# A nanobody against a bacterial glyoxalase superfamily protein

The target is a bacterial glyoxalase superfamily protein, possibly a single domain of it: MTKSLPAIPILRSFDEDRTRAFYQGFLDFTVDWEHRFSPDAPLYMQISLGETKLHISEHHGDGVPGSAIFVPIVGLRAYHARITAKNYPNMRPGIVDTPWNTWLMQVTDPSGNKLNFNEYKDA

The starting binder is a 126-residue nanobody: DVQLVESGGGLVQAGGSLRLSCAASGFTDIILGDYWGRQAPGKGREWVSGIMVITGTTAYASSVKGRFTISRDNAKNTLYLQMNNLKPEDTALYYCVKTAISLKSPKDLDKLDEYWGQGTQVTVSS

The two are predicted to dock like this:
Amino acid sequence: MTKSLPAIPILRSFDEDRTRAFYQGFLDFTVDWEHRFSPDAPLYMQISLGETKLHISEHHGDGVPGSAIFVPIVGLRAYHARITAKNYPNMRPGIVDTPWNTWLMQVTDPSGNKLNFNEYKDA
Amino acid sequence: DVQLVESGGGLVQAGGSLRLSCAASGFTDIILGDYWGRQAPGKGREWVSGIMVITGTTAYASSVKGRFTISRDNAKNTLYLQMNNLKPEDTALYYCVKTAISLKSPKDLDKLDEYWGQGTQVTVSS
Repeated sequence: MTKSLPAIPILRSFDEDRTRAFYQGFLDFTVDWEHRFSPDAPLYMQISLGETKLHISEHHGDGVPGSAIFVPIVGLRAYHARITAKNYPNMRPGIVDTPWNTWLMQVTDPSGNKLNFNEYKDA
Repeated sequence: DVQLVESGGGLVQAGGSLRLSCAASGFTDIILGDYWGRQAPGKGREWVSGIMVITGTTAYASSVKGRFTISRDNAKNTLYLQMNNLKPEDTALYYCVKTAISLKSPKDLDKLDEYWGQGTQVTVSS
């Protein structure tokens, strides 16, 4: 029987240092592995937050700027409080009570990718 | 197990062309990227060209851009390097490298493995 596993989005990055600060420093993602063809070649890496995995690519042609991903999450309000307490410059995302009975936190990374963290309030 | 076999090398005069192939067998992992490297006598290894197999994106070292073209036949899992306008400084042992995401466990996507060929000699006479 076929069984799919969670998809891993490939997101474009235009600035490695800002991308690492955003995902690793602000959002608490961890880097699983990194790949370059040579020390000066574009970065390609896998990062994760819990069960959520992303690929980040500096290669021309990978991904489309302005991509959006939907990230289901449990404990969004605690996560929001934790990352907000870091007082990262210019990164104070709100948390919204949606008409669809969810909590929503939308962030935009340094390269224009959007992450929509969403938690249903009742299961 | 995993084998990478390069072919297509040889002796060619400056300005000539060669096409290298790297045939792969025994792979069970997801291929992240393939590349060609080279090593001239008495020098260290140098990256030449690569392709991110997952996305299809190609990249080239500045010394070969515009002269070399990397490509891949996904059905045959074979990597190619078309080398045009060859120069004596391109003389080297050319080898292919494949980087794979390990599938030793269905949940273990957190590890890369690297596989190397033995190389094929390219000699460009002036």

The site on the target combines strands carrying Ile10, Asp32, Trp33, His35, Tyr44, Gln46, Lys53 and His55 with loops carrying Phe37, Ser38 and His59 through Asp62. Numbering runs sequentially along each chain rather than following an antibody scheme. All structures and outcomes here come from computation, not experiment. Each trial modifies the baseline, meaning the best design so far.

## CDR2 and the surface around target Tyr44

Trial 1 changes binder Met52 to Ile in CDR2, where the methionine rests against target Phe37, Tyr44 and His59. The binder is predicted to be tighter than the baseline, and Ile52 is carried forward. The contacts are unchanged, so the gain may come from filling the same aromatic niche with a less flexible side chain.

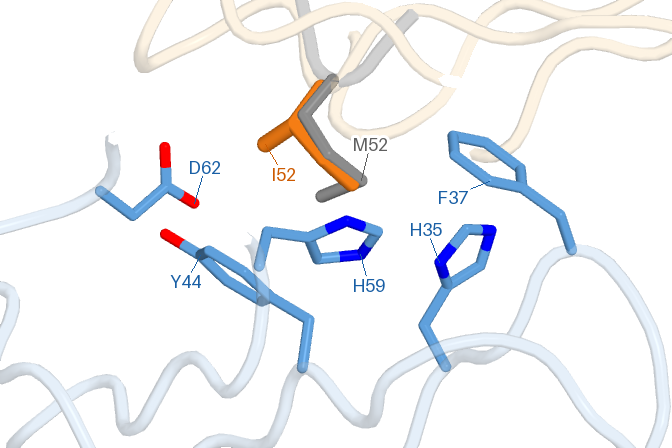
Met52 to Ile near target His35, Phe37, Tyr44, His59 and Asp62, with the old side chain gray, the new one orange and target residues blue. Only one of the repeated predictions is pictured each time, with dashes for its possible hydrogen bonds; the discussion ignores those that don't recur across predictions.

Trial 2 pairs Ile51 to Tyr with Ile54 to Gln. Ile51 only grazes target Phe37, and Ile54 just reaches target Ile10, Tyr44 and His55. With both substitutions, the binder is predicted to bind far less tightly, and the baseline stays. No reliable pose emerges to show which is responsible.

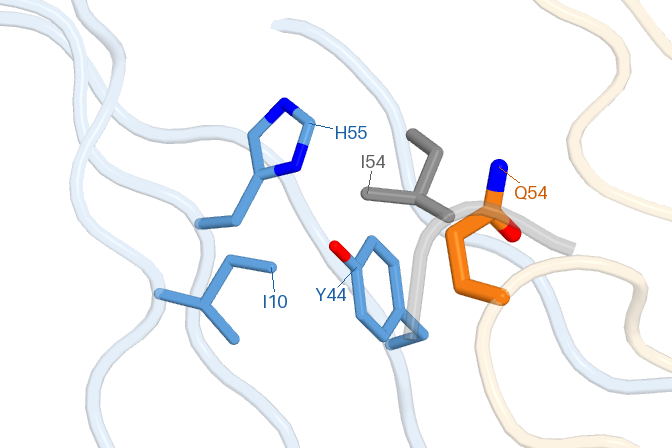
Ile54 to Gln, with target Ile10, Tyr44 and His55.

Trial 3 makes Ile54 to Gln alone, at that same light contact. The computed effect is unfavorable, though less severe than for the pair, and Ile54 stays. The glutamine only brushes target Ile10, so in this setting its amide probably lacks a partner.

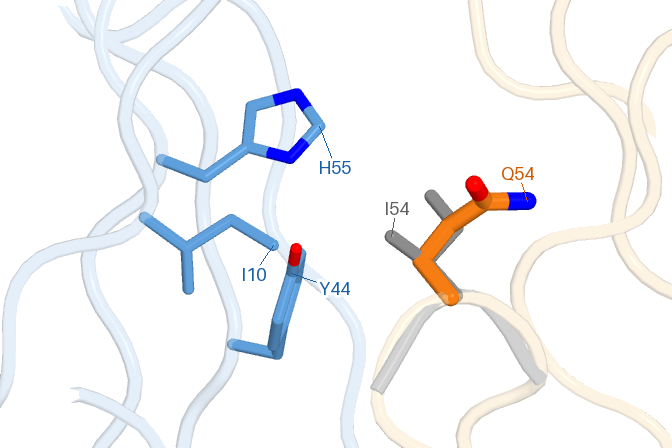
Ile54 to Gln beside target Ile10, Tyr44 and His55.

## CDR3 near target Trp33, and the CDR2 edge

Trial 4 changes Asp108 to Asn and Asp110 to Asn in CDR3. Asp108 has no persistent contact, while Asp110 forms a salt bridge with target Lys53 but sits near the like charge of target Asp32. The model expects essentially unaltered binding, and neither is kept. Asn108 stays out of contact, and Asn110 lies against target Asp32 and hydrogen-bonds to target Gln46 and Lys53. Losing an attraction and a repulsion together may roughly cancel.

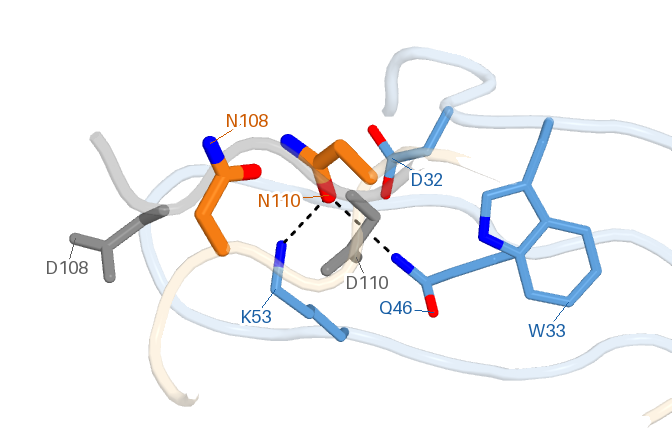
Asp110 to Asn and Asp108 to Asn, with target Asp32, Trp33, Gln46 and Lys53.

Trial 5 changes Ile101 to Lys, where the isoleucine leans on target Trp33. This binder is predicted to be looser than the baseline and is set aside. Lysine still touches the ring, so the contacts do not explain the loss, though holding a charge partly away from water may be costly.

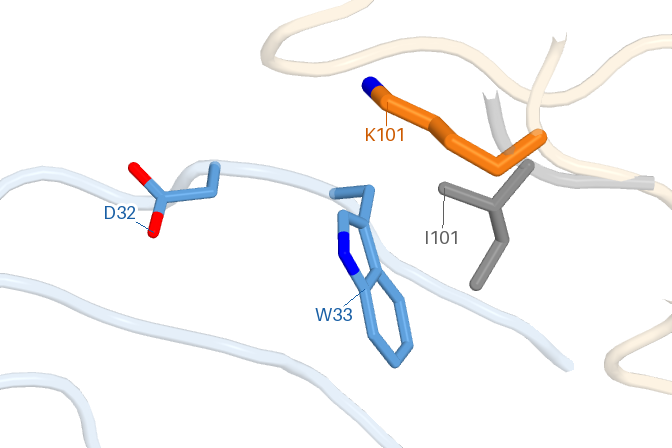
Ile101 to Lys near target Asp32 and Trp33, with the old binder superposed on the new pose.

Trial 6 combines Thr57 to Ser with Leu103 to Asn. Thr57, in CDR2, touches target His59 and hydrogen-bonds to target Asp62, whereas Leu103, in CDR3, has no lasting contact. The modelled binder holds about as tightly as before, and the baseline stands. Ser57 preserves both interactions and adds a hydrogen bond to the backbone of target His60, while Asn103 remains unengaged. The hydroxyl at 57 seems to matter more than the methyl.

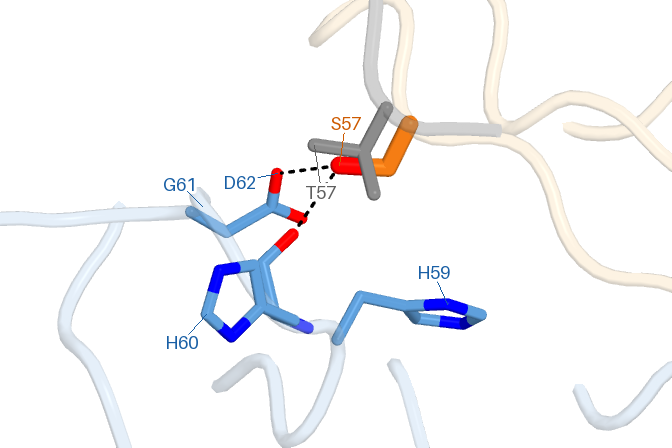
Thr57 to Ser, with target His59, His60, Gly61 and Asp62.

Trial 7 changes Ile101 to Gln, again against target Trp33. The predicted effect is neutral, so Ile101 remains. Glutamine keeps the ring contact, which suggests that lysine's difficulty was its charge or length rather than polarity itself.

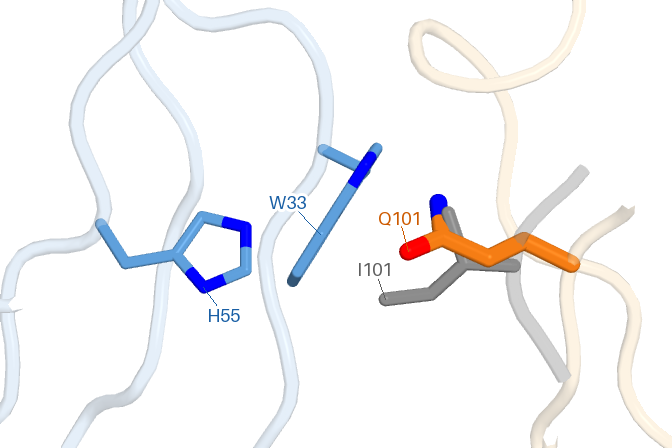
Ile101 to Gln, with target Trp33 and His55.

## The aromatic patch and its borders

Trial 8 makes Gly33 to Phe in CDR1 together with Ile51 to Tyr. The glycine scarcely meets target His35 and Phe37, and Ile51 grazes Phe37. Given this pair, the model expects improved binding, and both enter the baseline. Phe33 nestles among target Trp33, His35, Phe37 and Tyr44, while Tyr51 remains marginal. The binder's other residues adjust: Ile54 settles on target Ile10, Leu32 leaves target His35 and Tyr44, and Ile101 eases off target Trp33. Filling the space above glycine with a ring is a plausible reason, although this trial cannot separate the two substitutions.

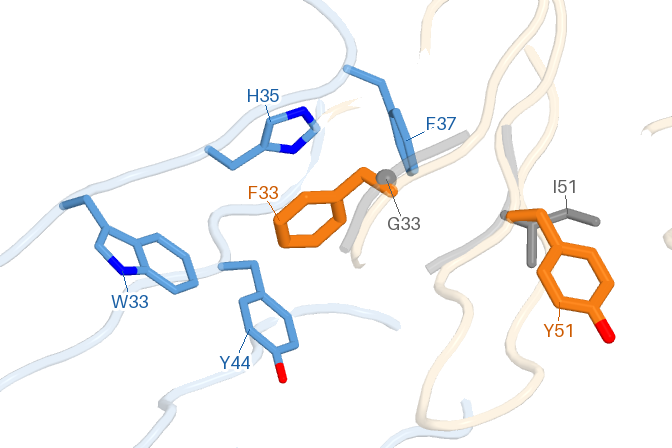
Gly33 to Phe and Ile51 to Tyr, with target Trp33, His35, Phe37 and Tyr44.

Trial 9 revisits Ile101 to Lys, now that the isoleucine only skims target Trp33. Predicted binding is on par with the baseline, which is retained. Lys101 makes no stable contact, so its charge can presumably stay in water this time. Binder Ile54 shifts from target Ile10 to Tyr44 and His55, and binder Leu109 loses its backbone hydrogen bonds to target Trp33 and Gln46, without evident net cost.

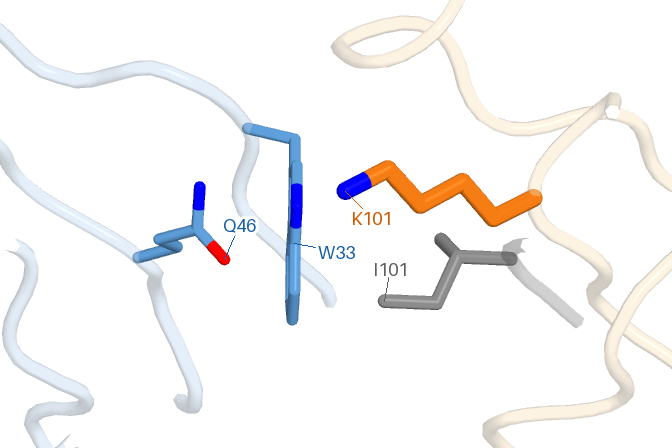
Ile101 to Lys, with target Trp33 and Gln46.

## CDR2 at the target's Asp62 loop

Trial 10 changes Thr55 to Arg, where the threonine sits against target Asp62 and hydrogen-bonds to it. With arginine, the binder is computed to bind less tightly, and Thr55 stays. Arg55 forms a salt bridge with Asp62, hydrogen-bonds to the backbone of target Gly61 and reaches target Ile10, but binder Thr57 loses its own bond to Asp62. An attractive new charge pair may not repay disturbing two well-placed hydroxyls.

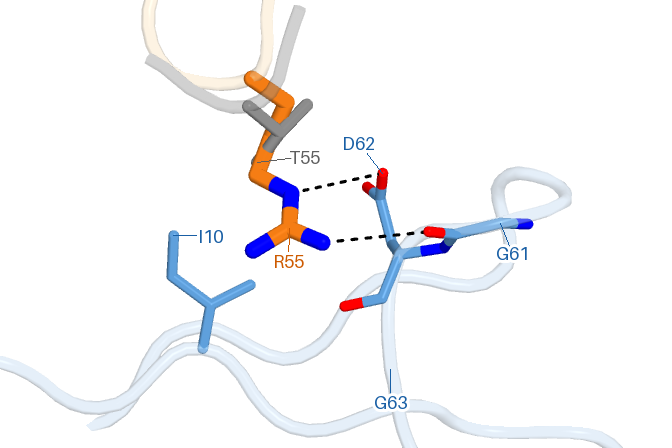
Thr55 to Arg, with target Ile10, Gly61, Asp62 and Gly63.

Trial 11 combines Ile52 to Asn with Thr55 to His. Ile52 lies against target Phe37, Tyr44 and His59, and Thr55 bonds to target Asp62. The modelled effect is unfavorable, and neither is kept. Asn52 hydrogen-bonds to His59 but gives up the other rings. His55 of the binder touches target Gly61 and bonds to Asp62, while Thr57 again lets go. Binder Phe33 also leaves target Trp33, though Ile101 regains it, and Ile54 moves from target Ile10 to Tyr44. Lost nonpolar packing at 52, crowding at 55, or both could be responsible.

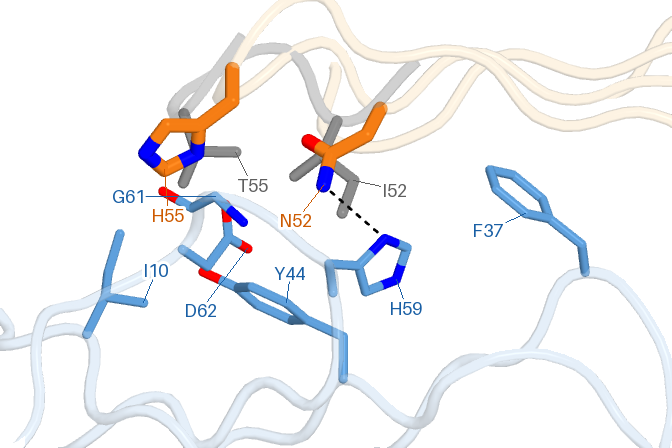
Ile52 to Asn and Thr55 to His, with target Ile10, Phe37, Tyr44, His59, Gly61 and Asp62.

## Around target His35 and Tyr44

Trial 12 changes binder Phe33 to Tyr, amid target Trp33, His35, Phe37 and Tyr44. The model expects greatly diminished binding, and Phe33 stays. There is no trustworthy pose to inspect, but the added hydroxyl may find neither room nor a partner among the rings.

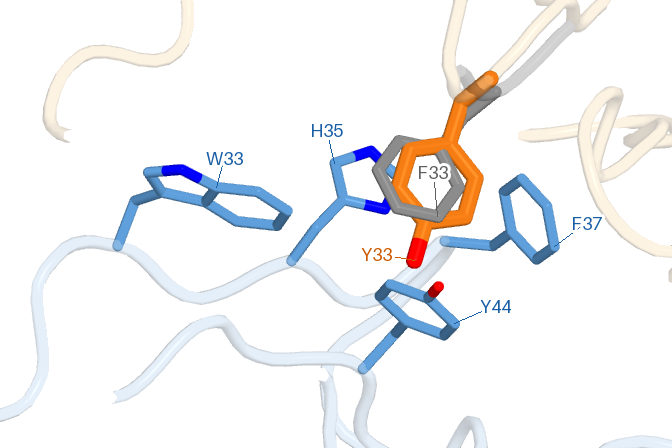
Phe33 to Tyr, with target Trp33, His35, Phe37 and Tyr44.

Trial 13 replaces that same Phe33 with Pro and changes Leu112 to Met, a CDR3 position touching target Trp33 and His35. The binder is predicted to be far looser, again without a dependable pose, and the baseline holds. Proline removes the aromatic ring and constrains the backbone, but a contribution from Met112 cannot be excluded.

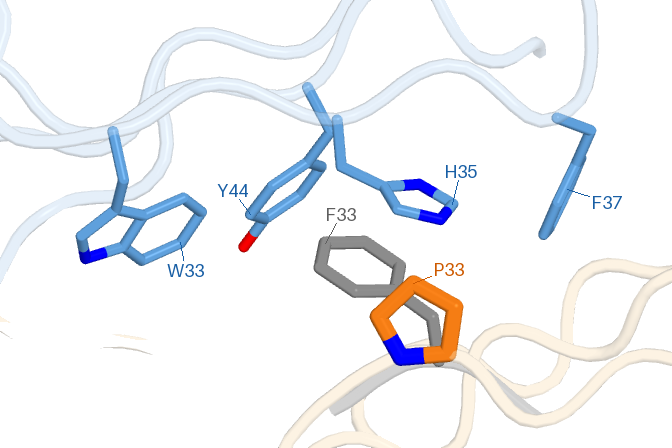
Phe33 to Pro, with target Trp33, His35, Phe37 and Tyr44.

Trial 14 returns to Ile54 to Gln, with the isoleucine now resting on target Ile10. Here the modelled binder binds more tightly, and Gln54 is carried forward. It lies against target Tyr44 and hydrogen-bonds to it, a partnership missing in trial 3. This design differs from that of trial 2 only by Phe33, so the phenylalanine probably establishes a pose in which the amide is useful.

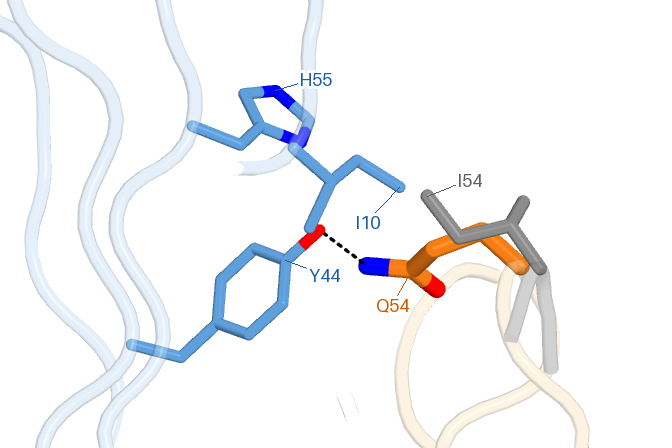
Ile54 to Gln, with target Ile10, Tyr44 and His55.

Trial 15 tries Phe33 to Tyr in the Gln54 background, where the phenylalanine touches the same target rings. The computed effect is strongly unfavorable, and Phe33 is retained. Once more no convincing pose forms, consistent with a pocket that does not accept the hydroxyl.

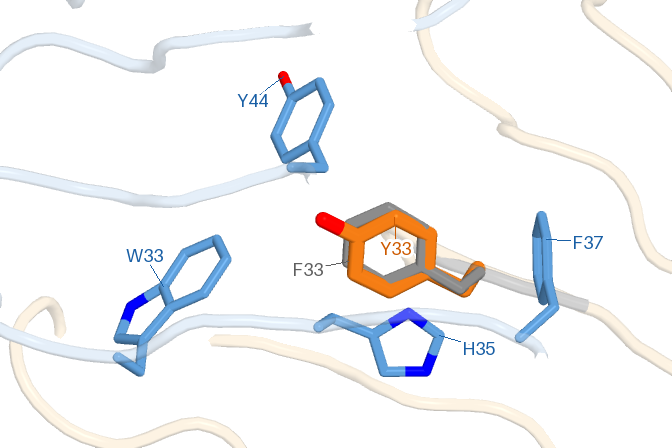
Phe33 to Tyr among target Trp33, His35, Phe37 and Tyr44.

Trial 16 changes Thr99 to Lys in CDR3, where the threonine touches target His35. Given lysine, the model expects better binding, and it joins the baseline. Lys99 keeps the contact and adds a hydrogen bond to His35, probably helped by its longer reach. Binder Tyr35 also gains target His35, and binder Ala59 meets target Phe37 as Phe33 withdraws from it.

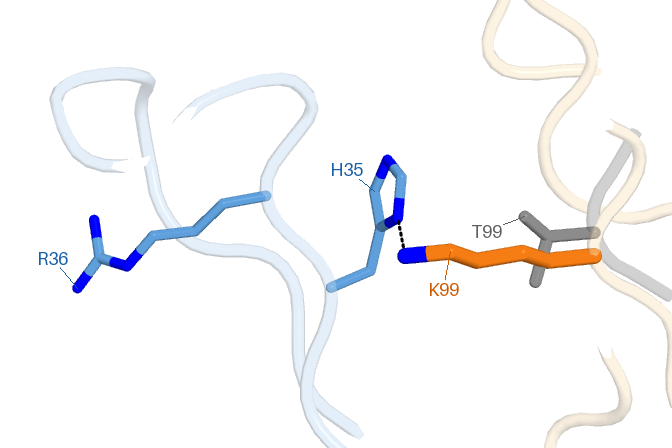
Thr99 to Lys, with target His35 and Arg36.

## Around target Phe37

Trial 17 changes binder Tyr35 to Ala in CDR1, removing a ring that spans target His35 and Phe37. The result is predicted to be looser than the baseline, so Tyr35 stays. Alanine touches only Phe37. Binder Phe33 returns to that residue, but Gln54 loses target Ile10 and Tyr44, including its hydrogen bond. The tyrosine seems both to supply packing and to steady the wider pose.

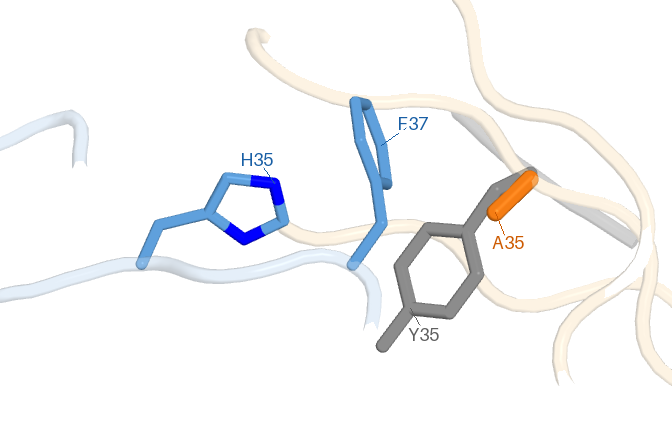
Tyr35 to Ala, with target His35 and Phe37.

Trial 18 combines Gln54 to Met with Ala59 to Met. Gln54 touches target Ile10 and bonds to target Tyr44, while Ala59, in CDR2, meets target Phe37. With these, the binder is expected to bind less tightly, and neither is kept. Met59 spreads over target Phe37, Pro42 and His59, and binder Phe33 regains Phe37, but Met54 only brushes Ile10 and binder Thr55 loses it. The missing hydrogen bond may outweigh the extra packing, though the bulk at 59 could also be at fault.

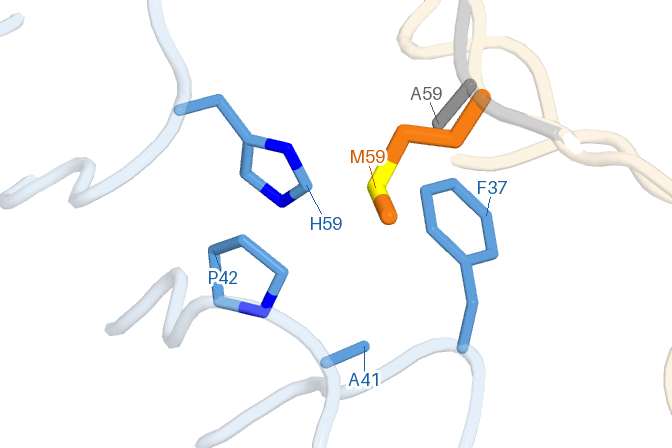
Ala59 to Met, with target Phe37, Ala41, Pro42 and His59.

## What the target wants from a binder

The best design is that of trial 16, carrying Phe33, Tyr51, Ile52, Gln54 and Lys99. Its interface is modelled with confidence, and it is predicted to bind far better than the start.

Its sequence is: DVQLVESGGGLVQAGGSLRLSCAASGFTDIILFDYWGRQAPGKGREWVSGYIVQTGTTAYASSVKGRFTISRDNAKNTLYLQMNNLKPEDTALYYCVKKAISLKSPKDLDKLDEYWGQGTQVTVSS

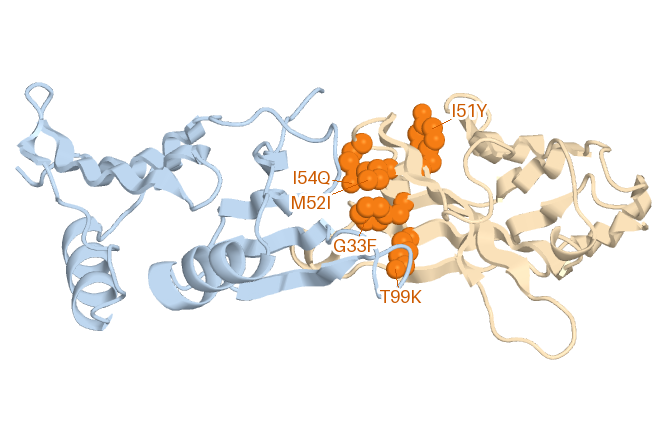
The final complex, with the target pale blue, the binder pale orange and side chains that differ from the start as orange spheres.

The predictions favor close packing over the target's aromatic patch. On the binder, that means phenylalanine at 33 against target Trp33, His35 and Tyr44, a ring at 35 across target His35 and Phe37, and a branched nonpolar residue at 52. Framework Trp47 on target Phe37 and Ser38, and Leu32 and Leu112 on target Trp33, complete the packing but were not tested individually.

Around this core, the predictions favor polar groups with definite partners: Lys99 for target His35, small hydroxyl residues at 55 and 57 for target Asp62, and Gln54 for target Tyr44 once Phe33 is present. Binder Leu109 and Asp110 engage target Gln46 and Lys53, with asparagine apparently tolerated at 110. Positions 103 and 108 look permissive, as does 101 unless a lysine there is pressed against target Trp33.

The predictions argue against tyrosine at 33 above all, and also against alanine at 35 and arginine at 55. Proline at 33, asparagine at 52, histidine at 55 and methionine at 54, 59 or 112 are suspect, but appeared only in pairs. On this surface, a new contact is best judged together with the neighboring contacts it displaces.